# Tuning a minibinder against a Xanthomonas RelE/ParE toxin

The target is a RelE/ParE family toxin from a type II toxin-antitoxin system of Xanthomonas.

Target sequence: MSENDSSKKPAAKVRQLIWSKAVQRELQDLPAVKRNEFLVNLQMVCQGLPPAMKHEKLQAAGKGVIELKINGSPAYRCMYVERKNGSVVVLHATSKTGQGPDRQLIATTAERLKQLGADQ

Starting minibinder: MKKLSDSFLKLLFEFIGESERENYKFYIKVLKKVKKYLDPPLKEIVEDFIDQLEKLKNMKASKYNEDKTKEEFNEYKRKFEKALNQ

The predicted pose of the binder on its target:
């Protein structure tokens, strides 16, 4: 019997997909088809693959924030960040009905990114 | 040699089964990326599935049968999961 790693830290998956209860509710509020598209792409990122869907950096919300985009009427957005430990953290998911800069979704994403760093 | 997790692959087939015809373009893109990390027979099953999704995406609406399509997707899922467990 060998105890090579008897005091190991939790053997977390190399890439875990993580979100708060608030984000869980936001994902649940999306149409299931749209939520599933976001979830597949988030899981692709967890596998080390780039998203297959349209995405852009959302620097206004903070460094490293990526915005996944579903266009249409309404449009949908899902923001995430990759942590140094490899986890993928979903910060915000929402519908979008307006034109121009998305002040509310940016503000919400930035606030949750700050909270993630403060809790880290 | 990148290996995709079994749980992700199973989730992907589940979500395709829940999808609608307008989503097939999206899932074809995903499957094309995923197949690069699979070996036979998994890769061949995914390639066949992609071909079927392309046919369904391009099919006339009057020829599209949702119930038959969902049954076909269940068959691909069962075949894939059987191969995955070997």
């Amino acid at each position: 019997m060998s105890e090579n790693d008897s005091s190991k830290k939790p053997a977390a998956k190399v890439r875990q997909l993580i979100w708060s209860k608030a984000v869980q509710r936001e994902l649940q509020d999306l149409p299931a088809v749209k939520r599933n598209e976001f979830l597949v792409n988030l899981q692709m990122v967890c596998q080390g693959l780039p998203p297959a869907m349209k995405h852009e950096k959302l620097q206004a919300a903070g460094k490293g924030v990526i915005e996944l985009k579903i266009n249409g009427s309404p449009a949908y957005r899902c923001m995430y960040v990759e942590r140094k430990n490899g986890s993928v953290v979903v910060l915000h998911a929402t519908s979008k009905t307006g034109q121009g800069p998305d002040r509310q979704l940016i503000a919400t994403t930035a606030e949750r990114l700050k909270q993630l760093g403060a809790d880290q | 040699m990148k290996k995709l997790s079994d749980s992700f692959l199973k989730l992907l087939f589940e979500f395709i089964g829940e999808s609608e015809r307008e989503n097939y373009k999206f899932y074809i893109k995903v499957l094309k990326k995923v197949k690069k990390y699979l070996d036979p027979p998994l890769k061949e099953i995914v390639e066949d599935f992609i071909d079927q999704l392309e046919k369904l995406k391009n099919m006339k609406a009057s020829k599209y049968n949702e119930d038959k399509t969902k049954e076909e997707f269940n068959e691909y899922k069962r075949k894939f999961e059987k191969a995955l467990n070997q």

Nothing here has been measured; every structure and every effect is a computed prediction.

## 1. N23F

Swapped into the starting design, our reference until a mutant beats it, N23F is predicted to impair binding severely. N23, on the binder's second helix, hydrogen bonds to target E37. Phenylalanine cannot make that bond and leans against target V33 and K34 instead, while binder E18 loses its hydrogen bond to target N36. The new packing appears to be a poor trade for a polar partner.

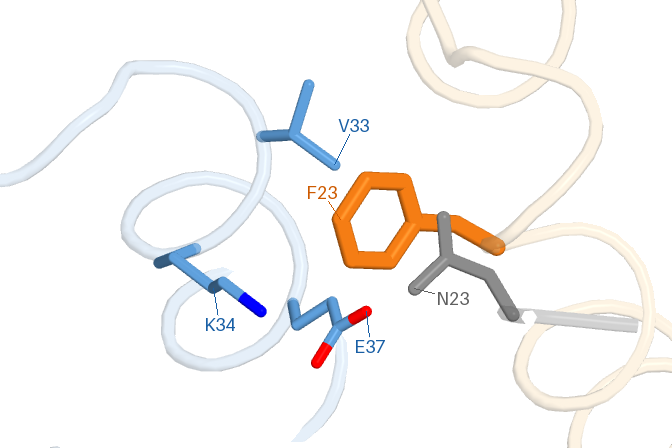
N23F beside target V33, K34 and E37, with the old side chain in gray, the new one in orange and target residues in blue. The close-ups each come from a single predicted structure, whose polar contacts are dashed; some don't hold up in repeat predictions, and the text doesn't count them.

## 2. L4W

In our calculations, L4W is predicted to weaken binding sharply. L4, in the binder's opening loop, rests against target Q47. Tryptophan keeps that contact and adds target L49. Elsewhere, binder N23 reaches target V33 and the bond from binder E18 to target N36 disappears. These contacts do not readily explain so large a drop.

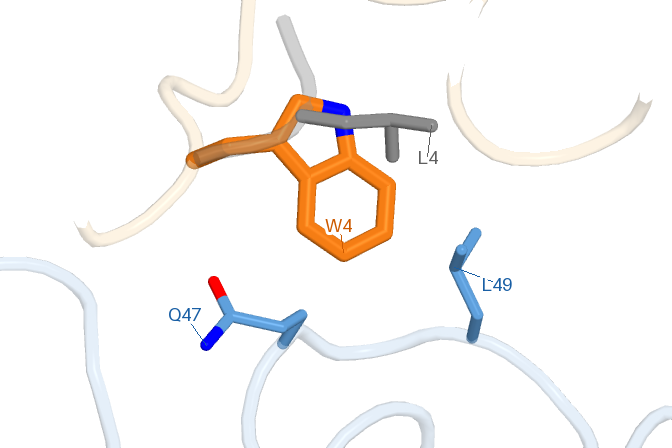
L4W with target Q47 and L49.

## 3. K33S

K33S seems to hurt predicted binding. On the binder's second helix, K33 lies against target M44 and A52, whereas serine only grazes M44. Lysine carries a long hydrocarbon stem beneath its charge, and that stem is probably what suits this nonpolar patch.

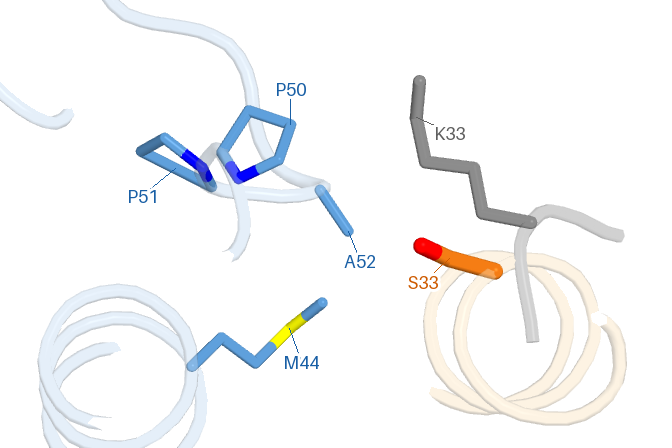
K33S near target M44, P50, P51 and A52.

## 4. F8L

With F8L in place, the binder is predicted to underperform the reference. F8, on the first helix, spans target Q43, M44 and Q47, and the smaller leucine misses Q47. Binder L11 picks up target V40, but the hydrogen bonds to target N36 and E37 go, as does the contact between binder F26 and target N41. The broad ring may help seat the whole binder.

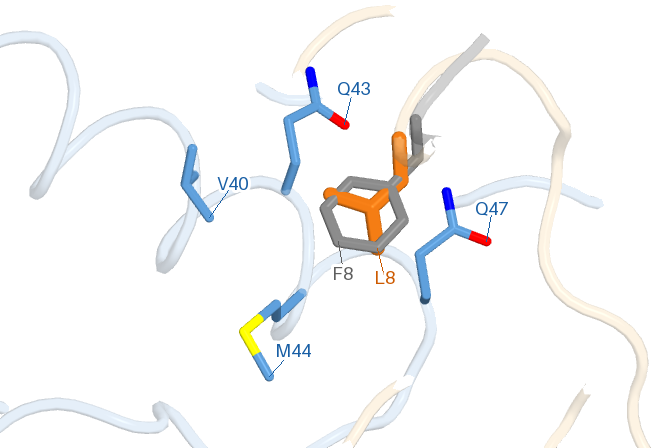
F8L among target V40, Q43, M44 and Q47.

## 5. L4E

Introduced into the reference, L4E greatly impairs modelled binding. Where leucine touches target Q47, glutamate meets target V14, and neighboring binder S5 loses its backbone hydrogen bond to Q47. A charged side chain here seems to draw the loop out of position.

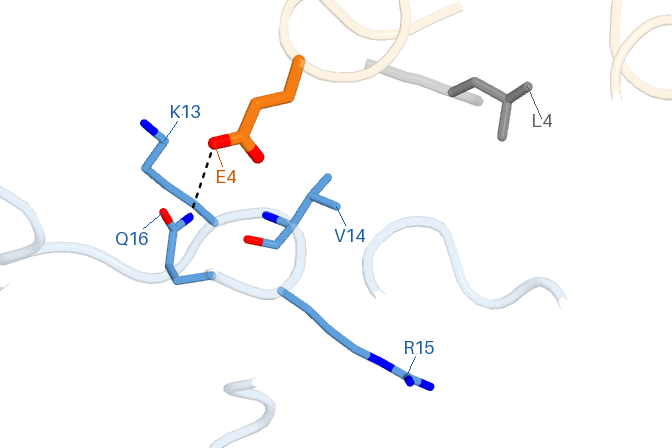
L4E with target K13, V14, R15 and Q16, the old binder overlaid on the new pose.

## 6. L12W

The calculations predict much weaker binding for L12W. L12, on the binder's first helix, sits against target V40. The mutant yields no reliable bound arrangement, so its contacts cannot be read. Tryptophan may simply be too large for the space.

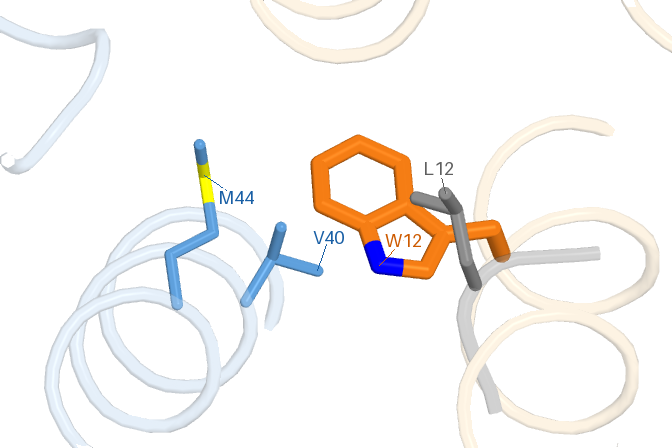
L12W laid onto the earlier design's pose, beside target V40 and M44.

## 7. K33I

K33I seems to help predicted binding, and this mutant becomes the reference. Isoleucine keeps lysine's contacts with target M44 and A52, and binder F26 now also reaches target M53. Taken with the serine result, this suggests that the patch rewards nonpolar bulk and has no need of a charge.

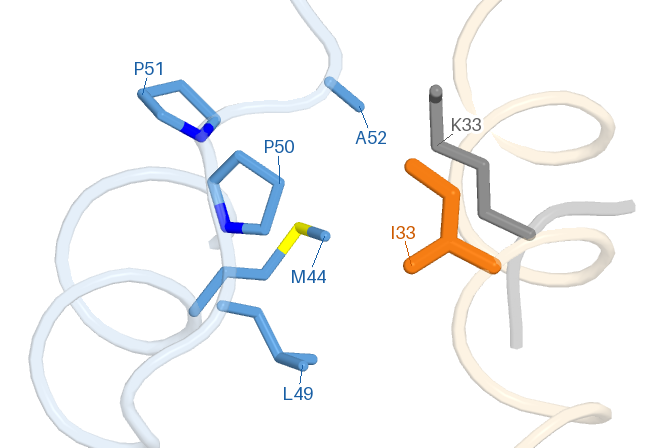
K33I near target M44, L49, P50, P51 and A52.

## 8. L12A

Carrying L12A, the binder is expected to fall short of the new reference. Alanine only brushes target V40, which leucine covers. Binder N23 gains a contact with target V33, and binder V30 with target A52, but these apparently cannot make up for trimming the side chain to a methyl group.

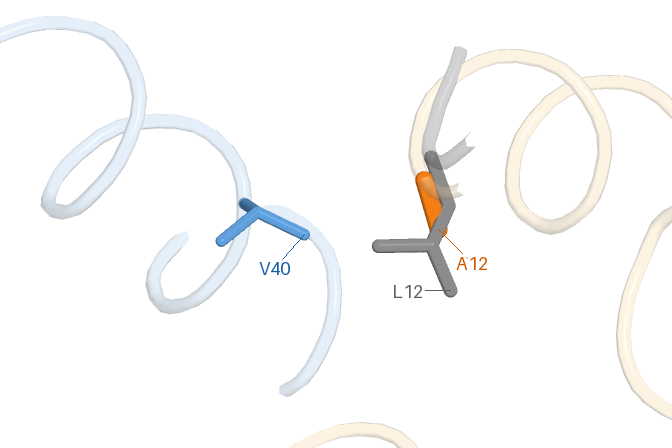
L12A beside target V40.

## 9. L12V

Swapped into the reference, L12V boosts predicted binding and is carried forward with K33I. Valine, like alanine, makes only glancing contact with target V40. Binder F26 gains target A52, while binder L4 lets go of target Q47. Contact with V40 therefore does not explain the gain. Perhaps valine is small enough to let the helices settle, yet fills space that alanine leaves empty.

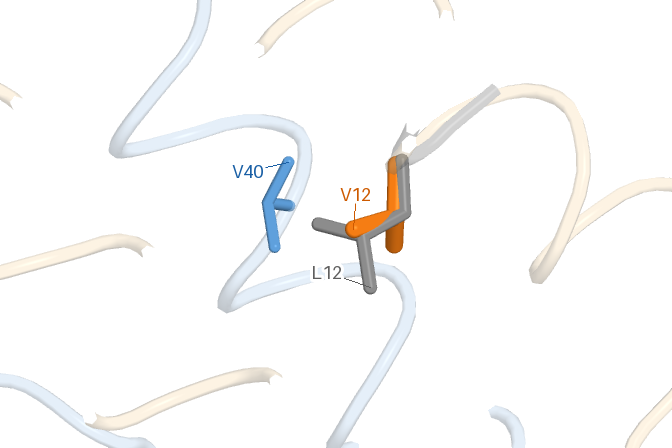
L12V beside target V40.

## 10. F15Y

In our calculations, F15Y is predicted to leave binding about unchanged, so the reference keeps F15. Either ring on the binder's first helix covers target N36, L39 and V40, and tyrosine's hydroxyl appears to add little.

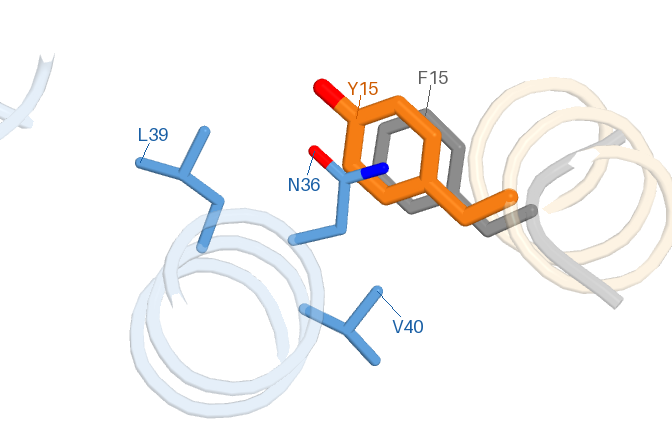
F15Y with target N36, L39 and V40.

## 11. Y37H

Y37H seems not to matter for predicted binding and is not kept. On the binder's second helix, histidine lies against target L49 just as tyrosine does. A smaller, more polar ring is apparently enough for this contact.

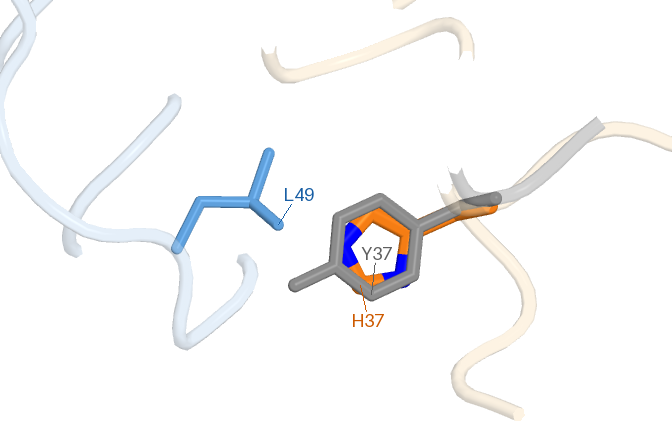
Y37H beside target L49.

## 12. F15L

With F15L in place, the binder is predicted to trail the reference. Leucine retains target N36 but loses L39 and V40. Binder E18 also gives up its bond to N36, and binder F26 its contact with target A52. Since tyrosine is tolerated here, the breadth of an aromatic ring is probably what counts.

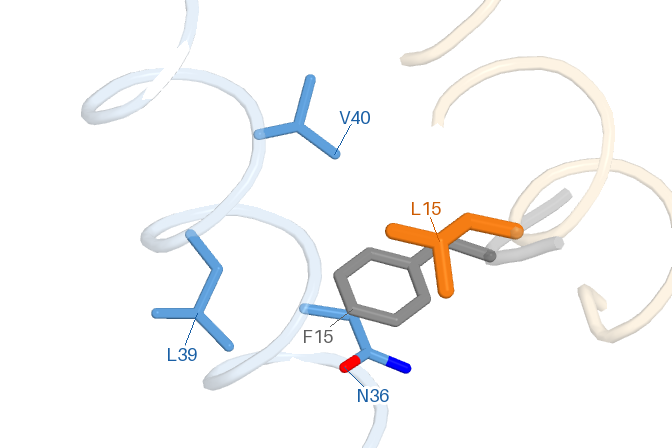
F15L with target N36, L39 and V40.

## 13. K3L

Placed in the reference, K3L badly impairs modelled binding. Both lysine and leucine at this loop position only skim target Q47. However, binder K2 loses its hydrogen bond to the Q47 backbone, and binder F26 parts from target A52. The effect is probably indirect, perhaps through the shape of the loop.

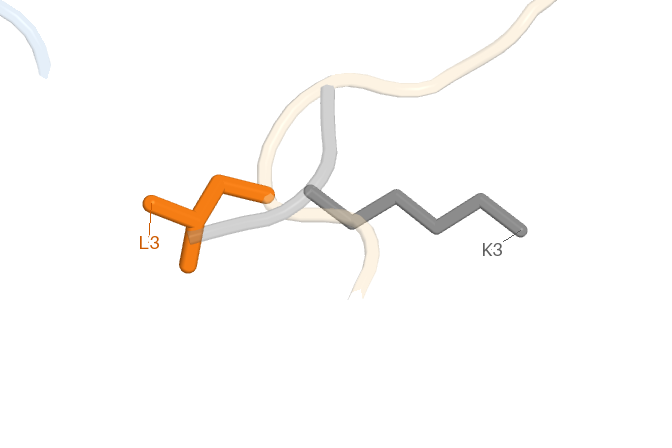
K3L, with no target residue close enough to be drawn.

## 14. F8L

Tried on the reference that now carries K33I and L12V, F8L is again predicted to weaken binding. Leucine holds target Q43, M44 and Q47 but lacks the ring's contact with target L49. In the binder's loop, K2 and S5 each lose a hydrogen bond to Q47, and L4 slips off L49. The ring seems to support contacts beyond its own.

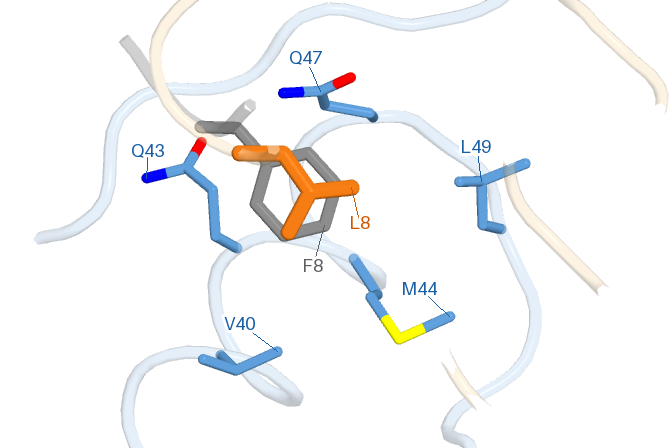
F8L with target V40, Q43, M44, Q47 and L49, the old binder overlaid on the new pose.

## 15. L4F

L4F seems to hurt predicted binding a great deal. Binder L4 now rests on target L49; phenylalanine touches both that residue and target Q47, while binder F26 loses target A52. As with tryptophan, extra local contact brings no benefit, possibly because a bulky ring fits this loop poorly.

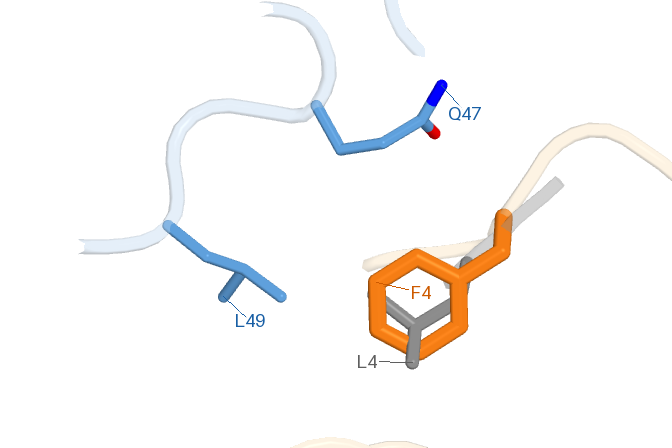
L4F with target Q47 and L49.

## 16. L4N

With L4N, the binder is expected to fall far below the reference. Asparagine leaves target L49 for target V14, echoing glutamate. Binder K2 and the backbone of binder S5 lose their bonds to target Q47, and binder F26 loses target A52. Binder F8 and V12 gain contact with target V40, but that apparently cannot offset a loosened loop.

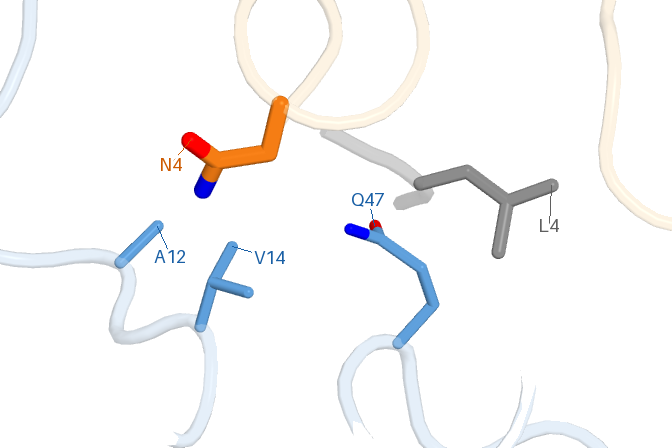
L4N with target A12, V14 and Q47, the old binder overlaid on the new pose.

## 17. E18L

Swapped into the reference, E18L does not appreciably alter predicted binding and is not kept. E18, on the binder's first helix, hydrogen bonds to target N36, while leucine merely grazes target V33 and N36. Binder F26 also loses target A52. Both interactions thus look dispensable, a caution against blaming earlier setbacks on their loss.

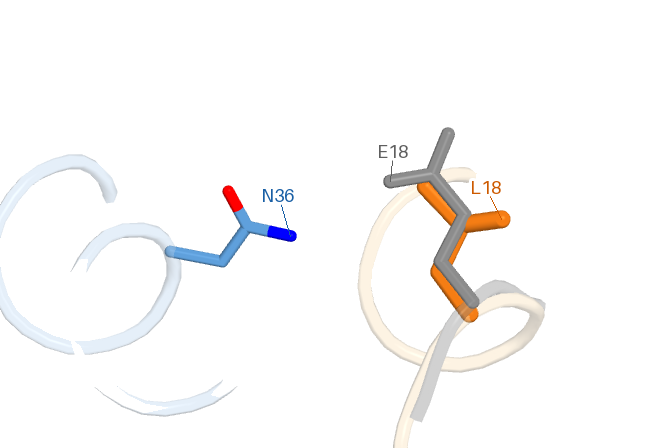
E18L beside target N36.

## 18. E22F

Our calculations predict far weaker binding for E22F. E22, on the binder's second helix, scarcely reaches target K34, and phenylalanine finds no consistent partner. Binder K2 gains target G48, while binder F26 loses target A52 and M53. The direct contacts explain little, though a lost charge attraction to K34 could contribute.

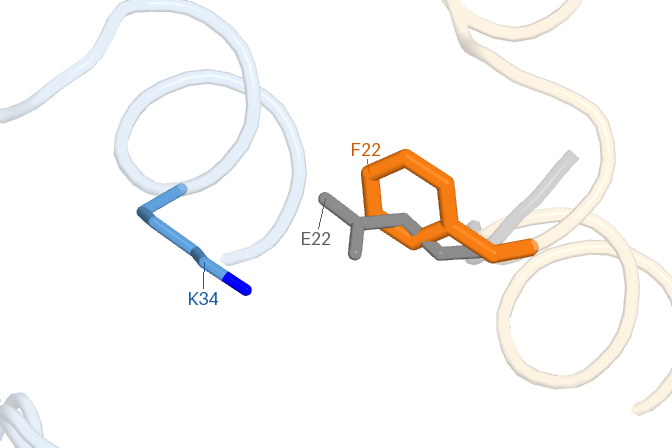
E22F near target K34.

## 19. S5M

S5M seems to hurt predicted binding severely. In the binder's loop, S5 hydrogen bonds to target Q47 through both backbone and side chain; methionine hardly meets it, and the binder shifts on the target. Binder F8 gains target V40, but binder K2, L4 and E18 lose their holds on target Q47, L49 and N36, respectively. The small serine and its hydroxyl probably pin the loop in place.

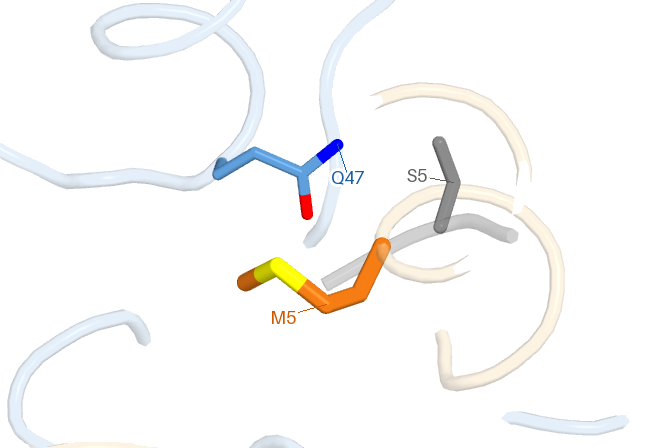
S5M with target Q47, the old binder overlaid on the new pose.

## What this target wants from a binder

The best design carries L12V and K33I. It is predicted to bind far better than the starting design, and its interface is modelled with confidence.

Final sequence: MKKLSDSFLKLVFEFIGESERENYKFYIKVLKIVKKYLDPPLKEIVEDFIDQLEKLKNMKASKYNEDKTKEEFNEYKRKFEKALNQ

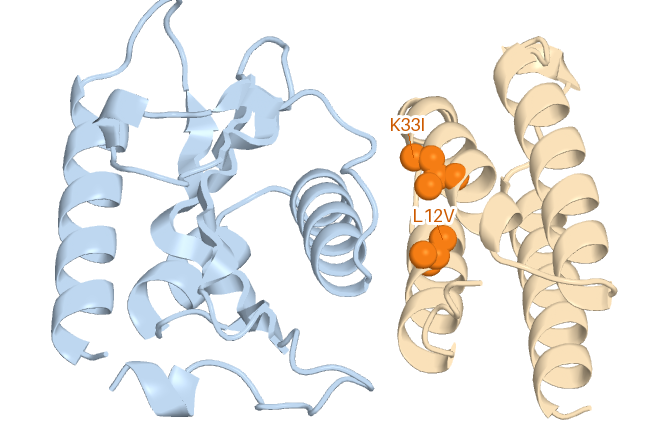
The final complex, with the target in pale blue, the binder in pale orange and the side chains from L12V and K33I as orange spheres.

The predictions favor a binder that covers the nonpolar surface around target V40, M44, L49 and A52 while hydrogen bonding to target Q47. Binder K2 and S5 supply those bonds, and L4 rests on target L49. This loop is best left alone, K3 included: every mutation tried there is heavily penalized, whether aromatic, aliphatic, polar or charged.

On the binder's first helix, the predictions prefer phenylalanine to leucine at position 8, and either phenylalanine or tyrosine at 15. Position 12 appears sensitive to size, with valine ahead of leucine, alanine behind it and tryptophan far behind.

On the second helix, they favor nonpolar isoleucine at 33, against target M44 and A52, over lysine or a short serine. Binder F26 and V30 also cover the nonpolar surface, though neither is mutated here. Polar E22 and N23 are worth keeping near target K34 and E37, where phenylalanine is costly. Binder positions 18 and 37 are more forgiving, accepting leucine and histidine respectively. Above all, the predictions discourage adding large rings where the binder has none, even when they make new contacts.